Antibody mutations against a Bacillus DUF3903 protein

This site on a Bacillus DUF3903 domain-containing protein poses two chemical problems at once. Its strands present backbone groups and acidic side chains that need polar partners once water is displaced, while the adjoining helix mixes hydrophobic residues with charged ones. All the structures and binding outcomes here come from computation, and none has been measured.

Target: MIHRYEIEFSIMYGGKVTNLQSTIIPASSLEEANEKLQSEVKRRLGTCRVKIDTASLCSSEDGRYIIEPK

Starting antibody Fv: VH: EVQLVESGGGLVQPGGSLRLSCAASGFYLAFNVIHWVRQAPGKGLEWVASINTLTGSTYYADSVKGRFTISADTSKNTAYLQMNSLRAEDTAVYYCARFGGSVSGKTKTYWGQGTLVTVSS VL: DIQMTQSPSSLSASVGDRVTITCRASQSIYNYLAWYQQKPGKAPKLLIYSASKLESGVPSRFSGSRSGTDFTLTISSLQPEDFATYYCQQSLSTLRTFGQGTKVEIK

This is the structural model for those sequences.
Amino acid sequence: MIHRYEIEFSIMYGGKVTNLQSTIIPASSLEEANEKLQSEVKRRLGTCRVKIDTASLCSSEDGRYIIEPK
Amino acid sequence: EVQLVESGGGLVQPGGSLRLSCAASGFYLAFNVIHWVRQAPGKGLEWVASINTLTGSTYYADSVKGRFTISADTSKNTAYLQMNSLRAEDTAVYYCARFGGSVSGKTKTYWGQGTLVTVSS
Amino acid sequence: DIQMTQSPSSLSASVGDRVTITCRASQSIYNYLAWYQQKPGKAPKLLIYSASKLESGVPSRFSGSRSGTDFTLTISSLQPEDFATYYCQQSLSTLRTFGQGTKVEIK
Repeated sequence: MIHRYEIEFSIMYGGKVTNLQSTIIPASSLEEANEKLQSEVKRRLGTCRVKIDTASLCSSEDGRYIIEPK
Repeated sequence: EVQLVESGGGLVQPGGSLRLSCAASGFYLAFNVIHWVRQAPGKGLEWVASINTLTGSTYYADSVKGRFTISADTSKNTAYLQMNSLRAEDTAVYYCARFGGSVSGKTKTYWGQGTLVTVSS
Repeated sequence: DIQMTQSPSSLSASVGDRVTITCRASQSIYNYLAWYQQKPGKAPKLLIYSASKLESGVPSRFSGSRSGTDFTLTISSLQPEDFATYYCQQSLSTLRTFGQGTKVEIK
């Protein structure tokens, strides 16, 4: 079952930290969404650190669940 | 500092083509969702197209499907809107935008200043 | 497709008035609604995100609320700088559709 995850993150690359940015990742779980994001950023930029600030799953009438990344 | 700068607008005849550019600075255009929104003179805002540069997915308003193509060159940190088969109703200021996330408000929304496209019959 | 029906299309008001603008979504969009202010010749400015959350730097006289698929922007005491056009935008999907706008003019 595929859900939509909105992830806010920054990237440490070349001694700089990017402004916070967000993307939407289709995935079956938050863990998979995080893995997809990390893998794709590292594939395109090489050695870097991805700092996830917030993640949410689009769900329920009450809006999103905020999921604290570790 | 985050900036989006549109360019490539101008005067074109019906049936003609233009390519708009949206140059980004202060963030990596890769890994984002970038949007084009237009506004005809004296009219409201109309979403035109979007690209998720992480997944490659593209999305279009019905009014432009088959005529417009959104793309990105992440090595140039630039998004594009290729506009073909232009019509008078495509006359508008074209904005590019990055919309913020809806959860925390920490990811900010940015708009460019717009570029004018005039399609005169 | 998600249609956003905004009303009224225009209104006239005086400084100090309470102004209310309504936007209805054609289907549930939860809290994924934003409000923008636009002045002539300028790009839109975000006021409210997530239906009711105030963007930083936006005066507290602006507020947003939701009841089902009905969304409301309220300006509690209109100021001279608030004469502008206001748009709602659904942010549930990548297809970021807008309402048709509400022009707020000086009475």

Antibody residues are labelled heavy or light and numbered sequentially along each chain; unlabelled residues belong to the target. Each mutant is compared with the template, the best design so far.

At the start, heavy F31 in CDR-H1 lies against F9, I11, V41, R44 and L45. Heavy L54 in CDR-H2 sits between strand and helix, while CDR-H3 makes polar contacts with E6, E8 and D53.

The first mutant combines heavy T107D with light Y30F, and predicted binding is weaker, with no reliable placement of the antibody. In the template, the threonine hydrogen-bonds to E8 and rests against L20 and Q21, so an aspartate may be repelled by E8. The light-chain tyrosine only grazes E61.

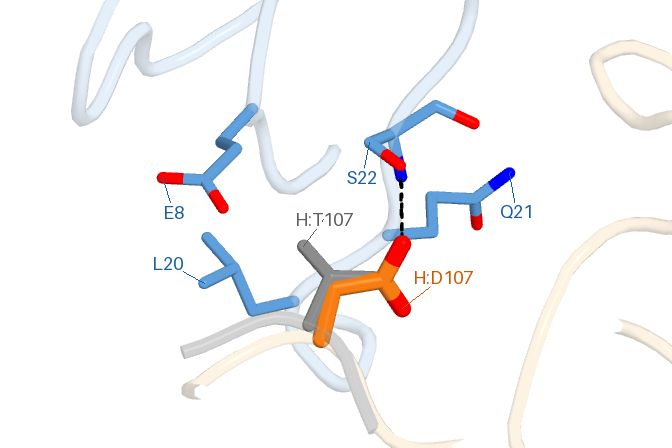
Heavy T107D is shown near target E8, L20 and Q21, with the old side chain gray, the new one orange and the target blue. In every panel, a dashed line is a polar contact in that particular model; a bond that most other predictions lack is treated as absent in the text.

Heavy F31T, heavy L54F and heavy T107E make predicted binding much weaker, and no convincing complex forms. Together they remove a well-packed ring, add bulk beside I25 and E40, and bring an acid toward E8. Any of these could be responsible.

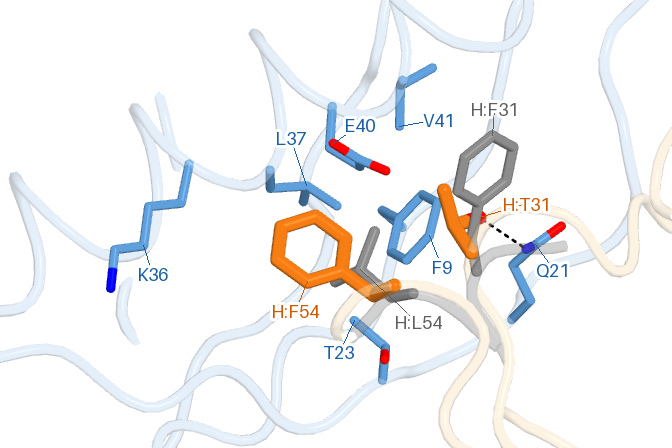
Heavy F31T and heavy L54F are shown with target F9, T23, L37, E40 and V41.

With heavy F27E and heavy Y28I, predicted binding is stronger. The glutamate trades a glancing contact with Q21 for equally faint ones with T18 and N19. The isoleucine gives up the tyrosine's packing against T18 and L45 and just reaches Q21. These contacts do not explain the gain, but both mutations enter the template.

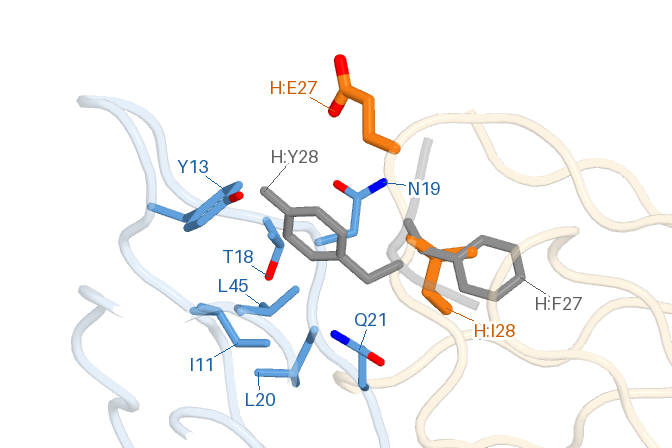
Heavy F27E and heavy Y28I are shown with target T18, N19, Q21 and L45.

Heavy F31I, light S93Y and light L95E give weaker predicted binding. The isoleucine keeps neither the ring's hydrophobic contacts nor its backbone hydrogen bond to T23, and heavy L54 loses hold of I25, L37 and R44. Neither light position has a stable contact before or after, so the missing ring is the likeliest cause.

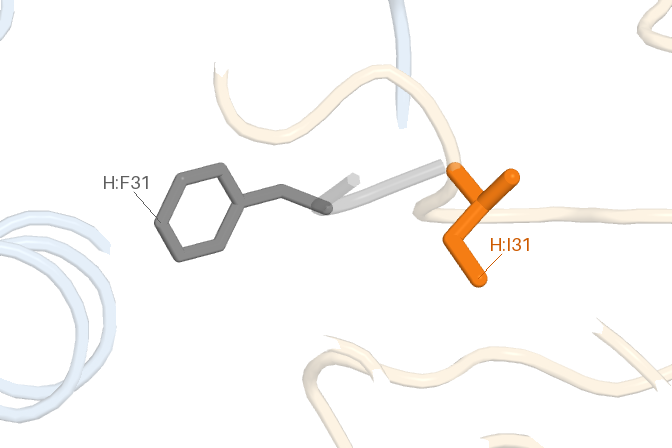
Heavy F31I is shown with the old antibody laid onto the new pose.

Predicted binding is much weaker for heavy N52T, heavy T55V and heavy S102G, and the pose becomes uncertain. The original asparagine hydrogen-bonds to the I24 backbone and the serine to E6, whereas heavy T55 only brushes I24 and P26. Lost polar contacts and a floppier CDR-H3 are plausible causes.

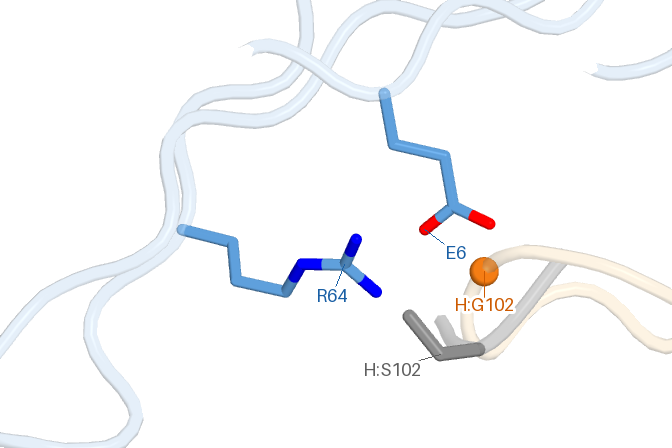
Heavy S102G is shown with target E6 and R64.

Pairing heavy S102I with light L92Y weakens predicted binding. Isoleucine preserves the backbone hydrogen bond to E6 but cannot replace the one from the serine hydroxyl. The tyrosine loses the leucine's marginal contact with S59. Either change could carry the cost.

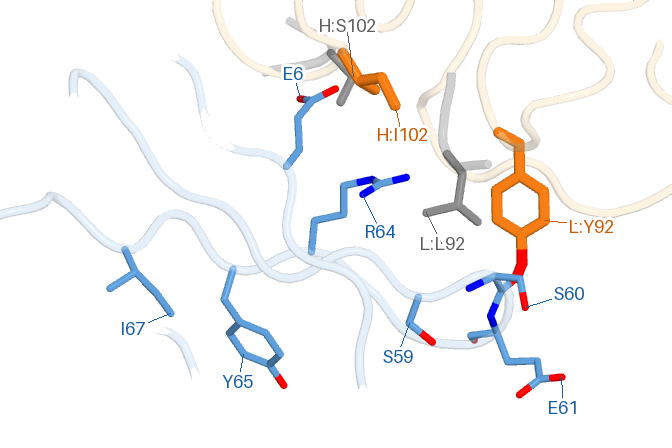
Heavy S102I and light L92Y are shown with target E6, S59, E61 and R64.

Heavy K106N with light L95E leaves predicted binding about the same. The lysine's salt bridge to D53 becomes a hydrogen bond and its packing against L20 disappears, while the light position stays out of contact. A neutral polar partner seems adequate for D53, though the template keeps its lysine.

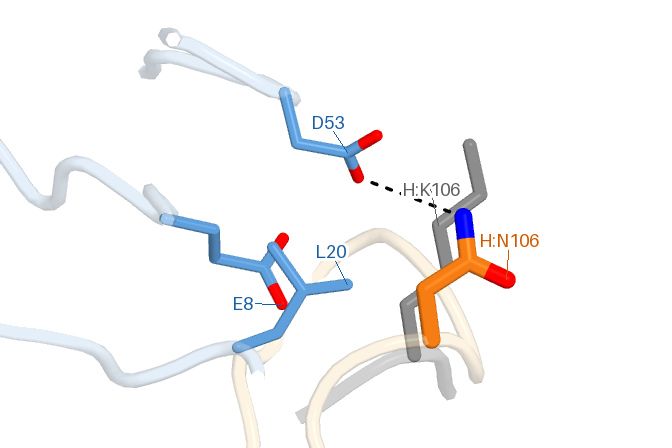
Heavy K106N is shown with target E8, L20 and D53.

Heavy L29V, heavy T55V and heavy S102I strengthen predicted binding, and all are carried forward. Where the leucine touches I11 and T18, heavy V29 packs against L45 and hydrogen-bonds through its backbone to Q21. Heavy G26 also gains a backbone bond to N19, suggesting a better-seated CDR-H1. Heavy I102 again loses the hydroxyl bond to E6 but now reaches C58, and heavy V55 makes no lasting contact.

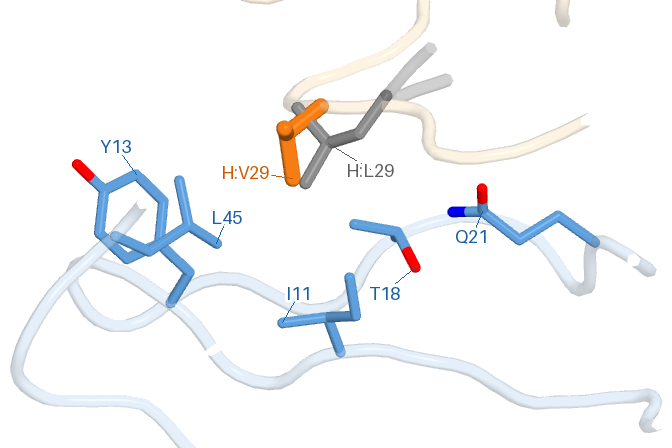
Heavy L29V is shown with target I11, T18, Q21 and L45.

For heavy L54Q, light S93E and light T94K, predicted binding is much weaker, without a dependable pose. The leucine nestles among I25, L37 and E40, with its backbone bonded to R44, and a polar amide probably suits that niche poorly. The light positions have little contact to lose, although their new charges may matter.

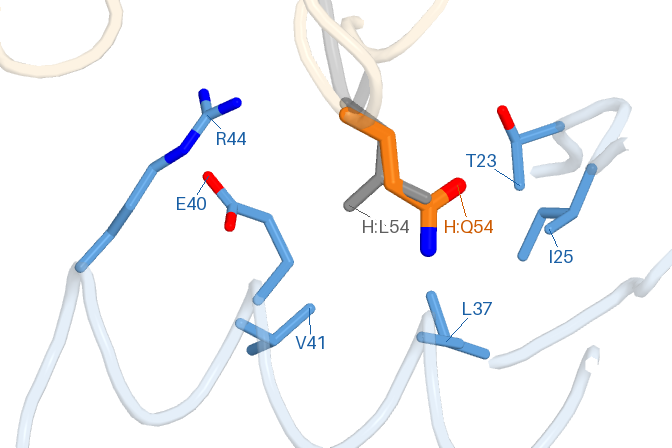
Heavy L54Q is laid onto the template's pose beside target I25, L37, E40 and R44.

Combining heavy E27A, heavy F31Y and heavy L54Q also makes predicted binding much weaker and leaves the pose unresolved. Alanine cannot make the glutamate's hydrogen bond to N19, and the other two mutations put polar groups into largely hydrophobic surroundings. The tyrosine's own effect cannot be separated out.

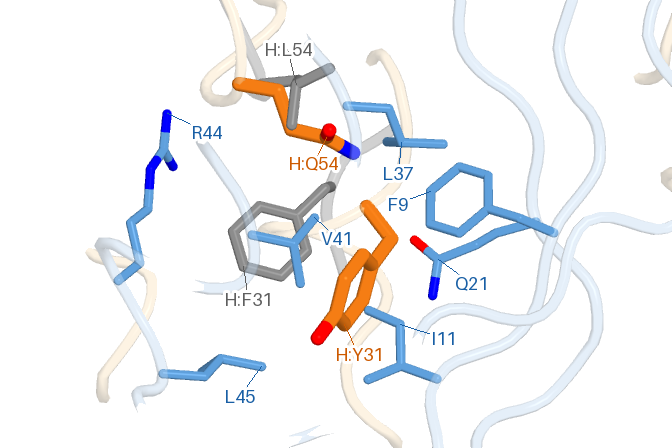
Heavy F31Y and heavy L54Q are laid onto the template's pose beside target I11, L37, V41 and L45.

Heavy E27F and light T94S yield weaker predicted binding. The restored ring lies against Q21 in place of the glutamate's bond to N19. The backbone bond to Q21 passes from heavy V29 to heavy I28, and their packing against L45 and K16 is lost, as though the loop has slipped. The light position remains uninvolved.

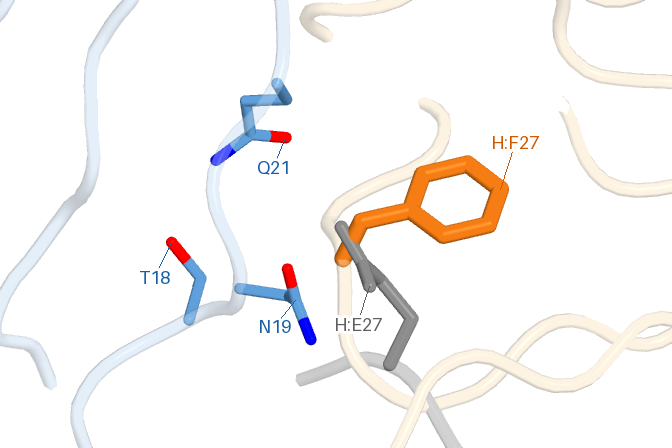
Heavy E27F is shown with target T18, N19 and Q21.

With heavy V29H, heavy F31L and heavy G101L, predicted binding is much weaker and no clear binding mode emerges. The first two alter side chains that share L45, and the third adds bulk where glycine skims E6, E8 and S22. Poor packing and crowding are both possible.

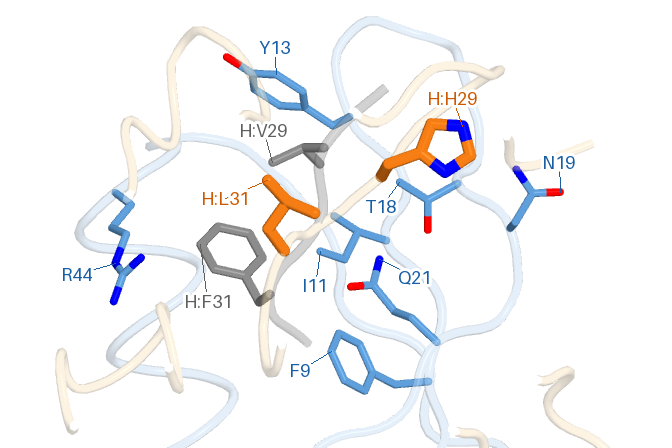
Heavy V29H and heavy F31L are laid onto the template's pose beside target I11, T18, Q21 and R44.

Heavy F31P, light Y30F and light L92I greatly weaken predicted binding. Proline retains only R44 among the ring's partners and has no backbone NH to donate. The antibody shifts, and contacts with K16, N19 and Q21 are lost. Light F30 gains packing against S59 and E61 and light I92 keeps a backbone bond to R4, apparently without compensating.

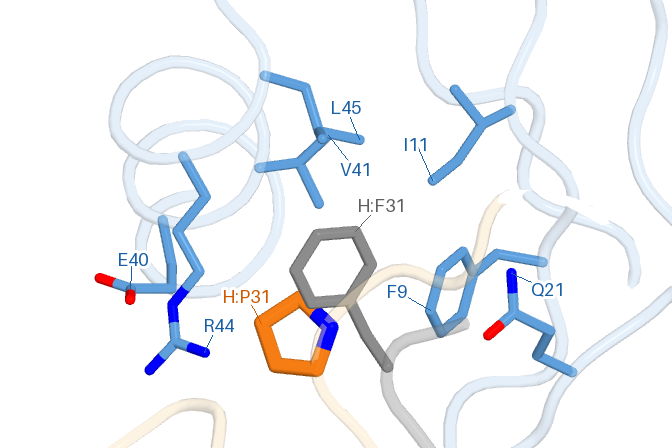
Heavy F31P is shown with target I11, V41, R44 and L45.

Heavy G101S with light T94S makes predicted binding stronger, and both join the template. Where glycine hardly meets the target, heavy S101 packs against E8 and hydrogen-bonds to it, a natural role for a small hydroxyl. That probably explains the gain, since light S94 only grazes R4, but neither mutation is tested alone.

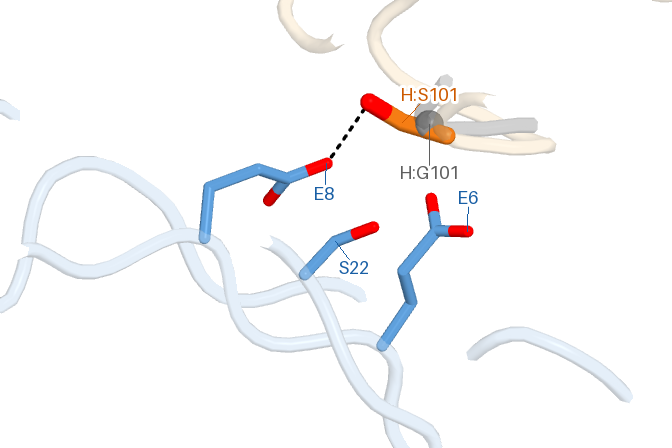
Heavy G101S is shown with target E6, E8 and S22.

On this template, heavy E27F plus heavy G56D gives much weaker predicted binding. Phenylalanine again exchanges the N19 bond for contact with Q21, and heavy V29 again loses Q21 and L45. The aspartate, at a previously uninvolved position, comes only within faint reach of R44.

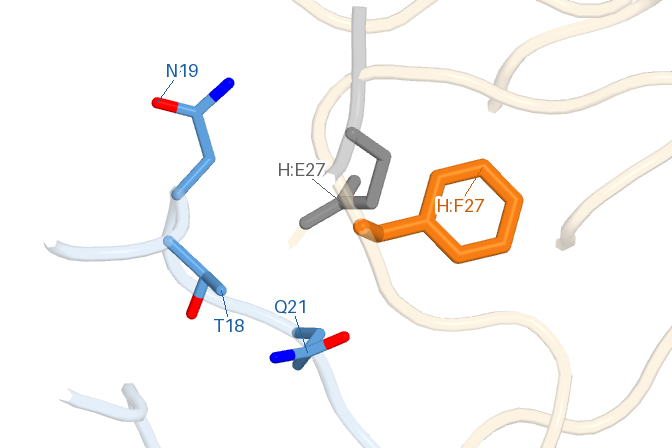
Heavy E27F is shown beside target T18, N19 and Q21.

Heavy L54Q, heavy S104R and light Y32M leave predicted binding much weaker, with no trustworthy pose. Besides replacing the leucine against I25 and L37, they remove a serine that bonds to E8 and a tyrosine that packs against C58 and bonds to its backbone. Arginine suits the local charge but may be too large.

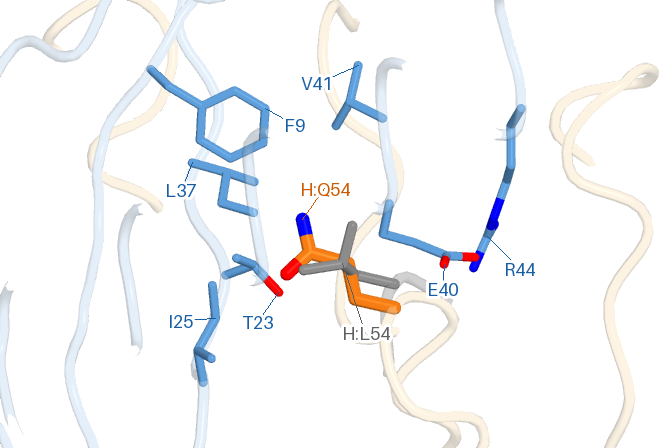
Heavy L54Q is laid onto the template's pose near target I25, L37, E40 and R44.

Heavy G100Y and light S93A result in weaker predicted binding. They lose faint contacts with S22 and R4, respectively, and neither new side chain finds a stable partner. Heavy K106 trades a bond to T54 for a backbone bond to E8, so the cost may come indirectly from rearranging CDR-H3.

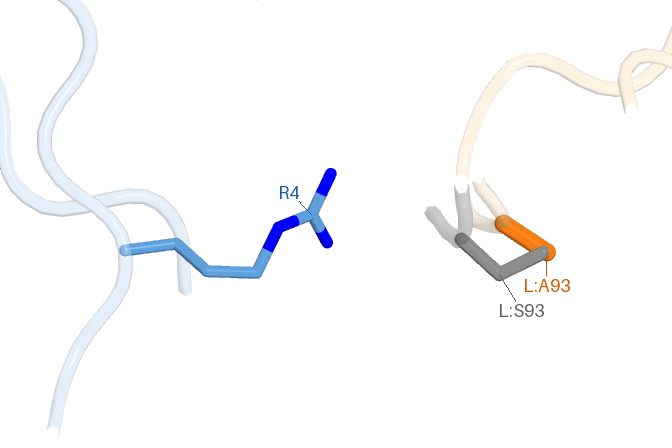
Light S93A is shown with target R4.

The best design therefore carries heavy F27E, Y28I, L29V, T55V, G101S and S102I, together with light T94S. Its modelled interface is confident, and its predicted binding is much stronger than at the start.

Final design: VH: EVQLVESGGGLVQPGGSLRLSCAASGEIVAFNVIHWVRQAPGKGLEWVASINTLVGSTYYADSVKGRFTISADTSKNTAYLQMNSLRAEDTAVYYCARFGSIVSGKTKTYWGQGTLVTVSS VL: DIQMTQSPSSLSASVGDRVTITCRASQSIYNYLAWYQQKPGKAPKLLIYSASKLESGVPSRFSGSRSGTDFTLTISSLQPEDFATYYCQQSLSSLRTFGQGTKVEIK

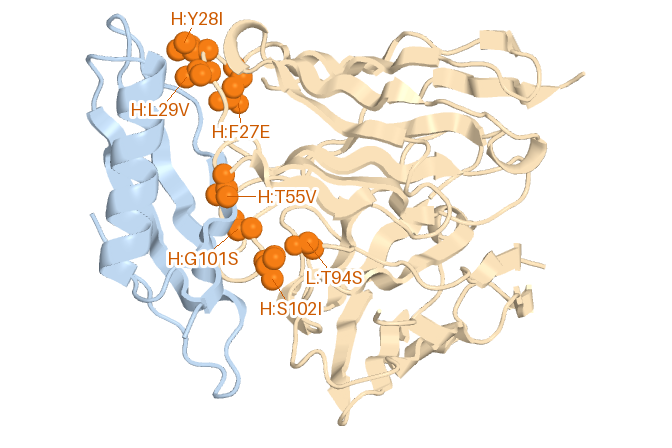
The whole final complex is shown with the target pale blue, the antibody pale orange and the mutated side chains as orange spheres.

For this target, the predictions favor two hydrophobic anchors: phenylalanine at heavy 31 against I11, V41, R44 and L45, and leucine at heavy 54 against I25, L37 and E40. Every mutant replacing either fares worse, although each carries other mutations too. Glutamate at heavy 27 and branched aliphatic residues at heavy 28 and 29 appear to set CDR-H1 for hydrogen bonding to N19 and Q21, while asparagine at heavy 52 and tyrosine at light 32 satisfy strand backbone groups.

On the acidic surface, the predictions favor small hydroxyl side chains at heavy 101 and 104 for E8, threonine nearby at heavy 107, backbone bonds from heavy 102 and 103 to E6, and a hydrogen-bond donor at heavy 106 for D53. They argue against an acid at heavy 107, phenylalanine at heavy 27, bulk at heavy 100 or 101, and polar replacements for either anchor.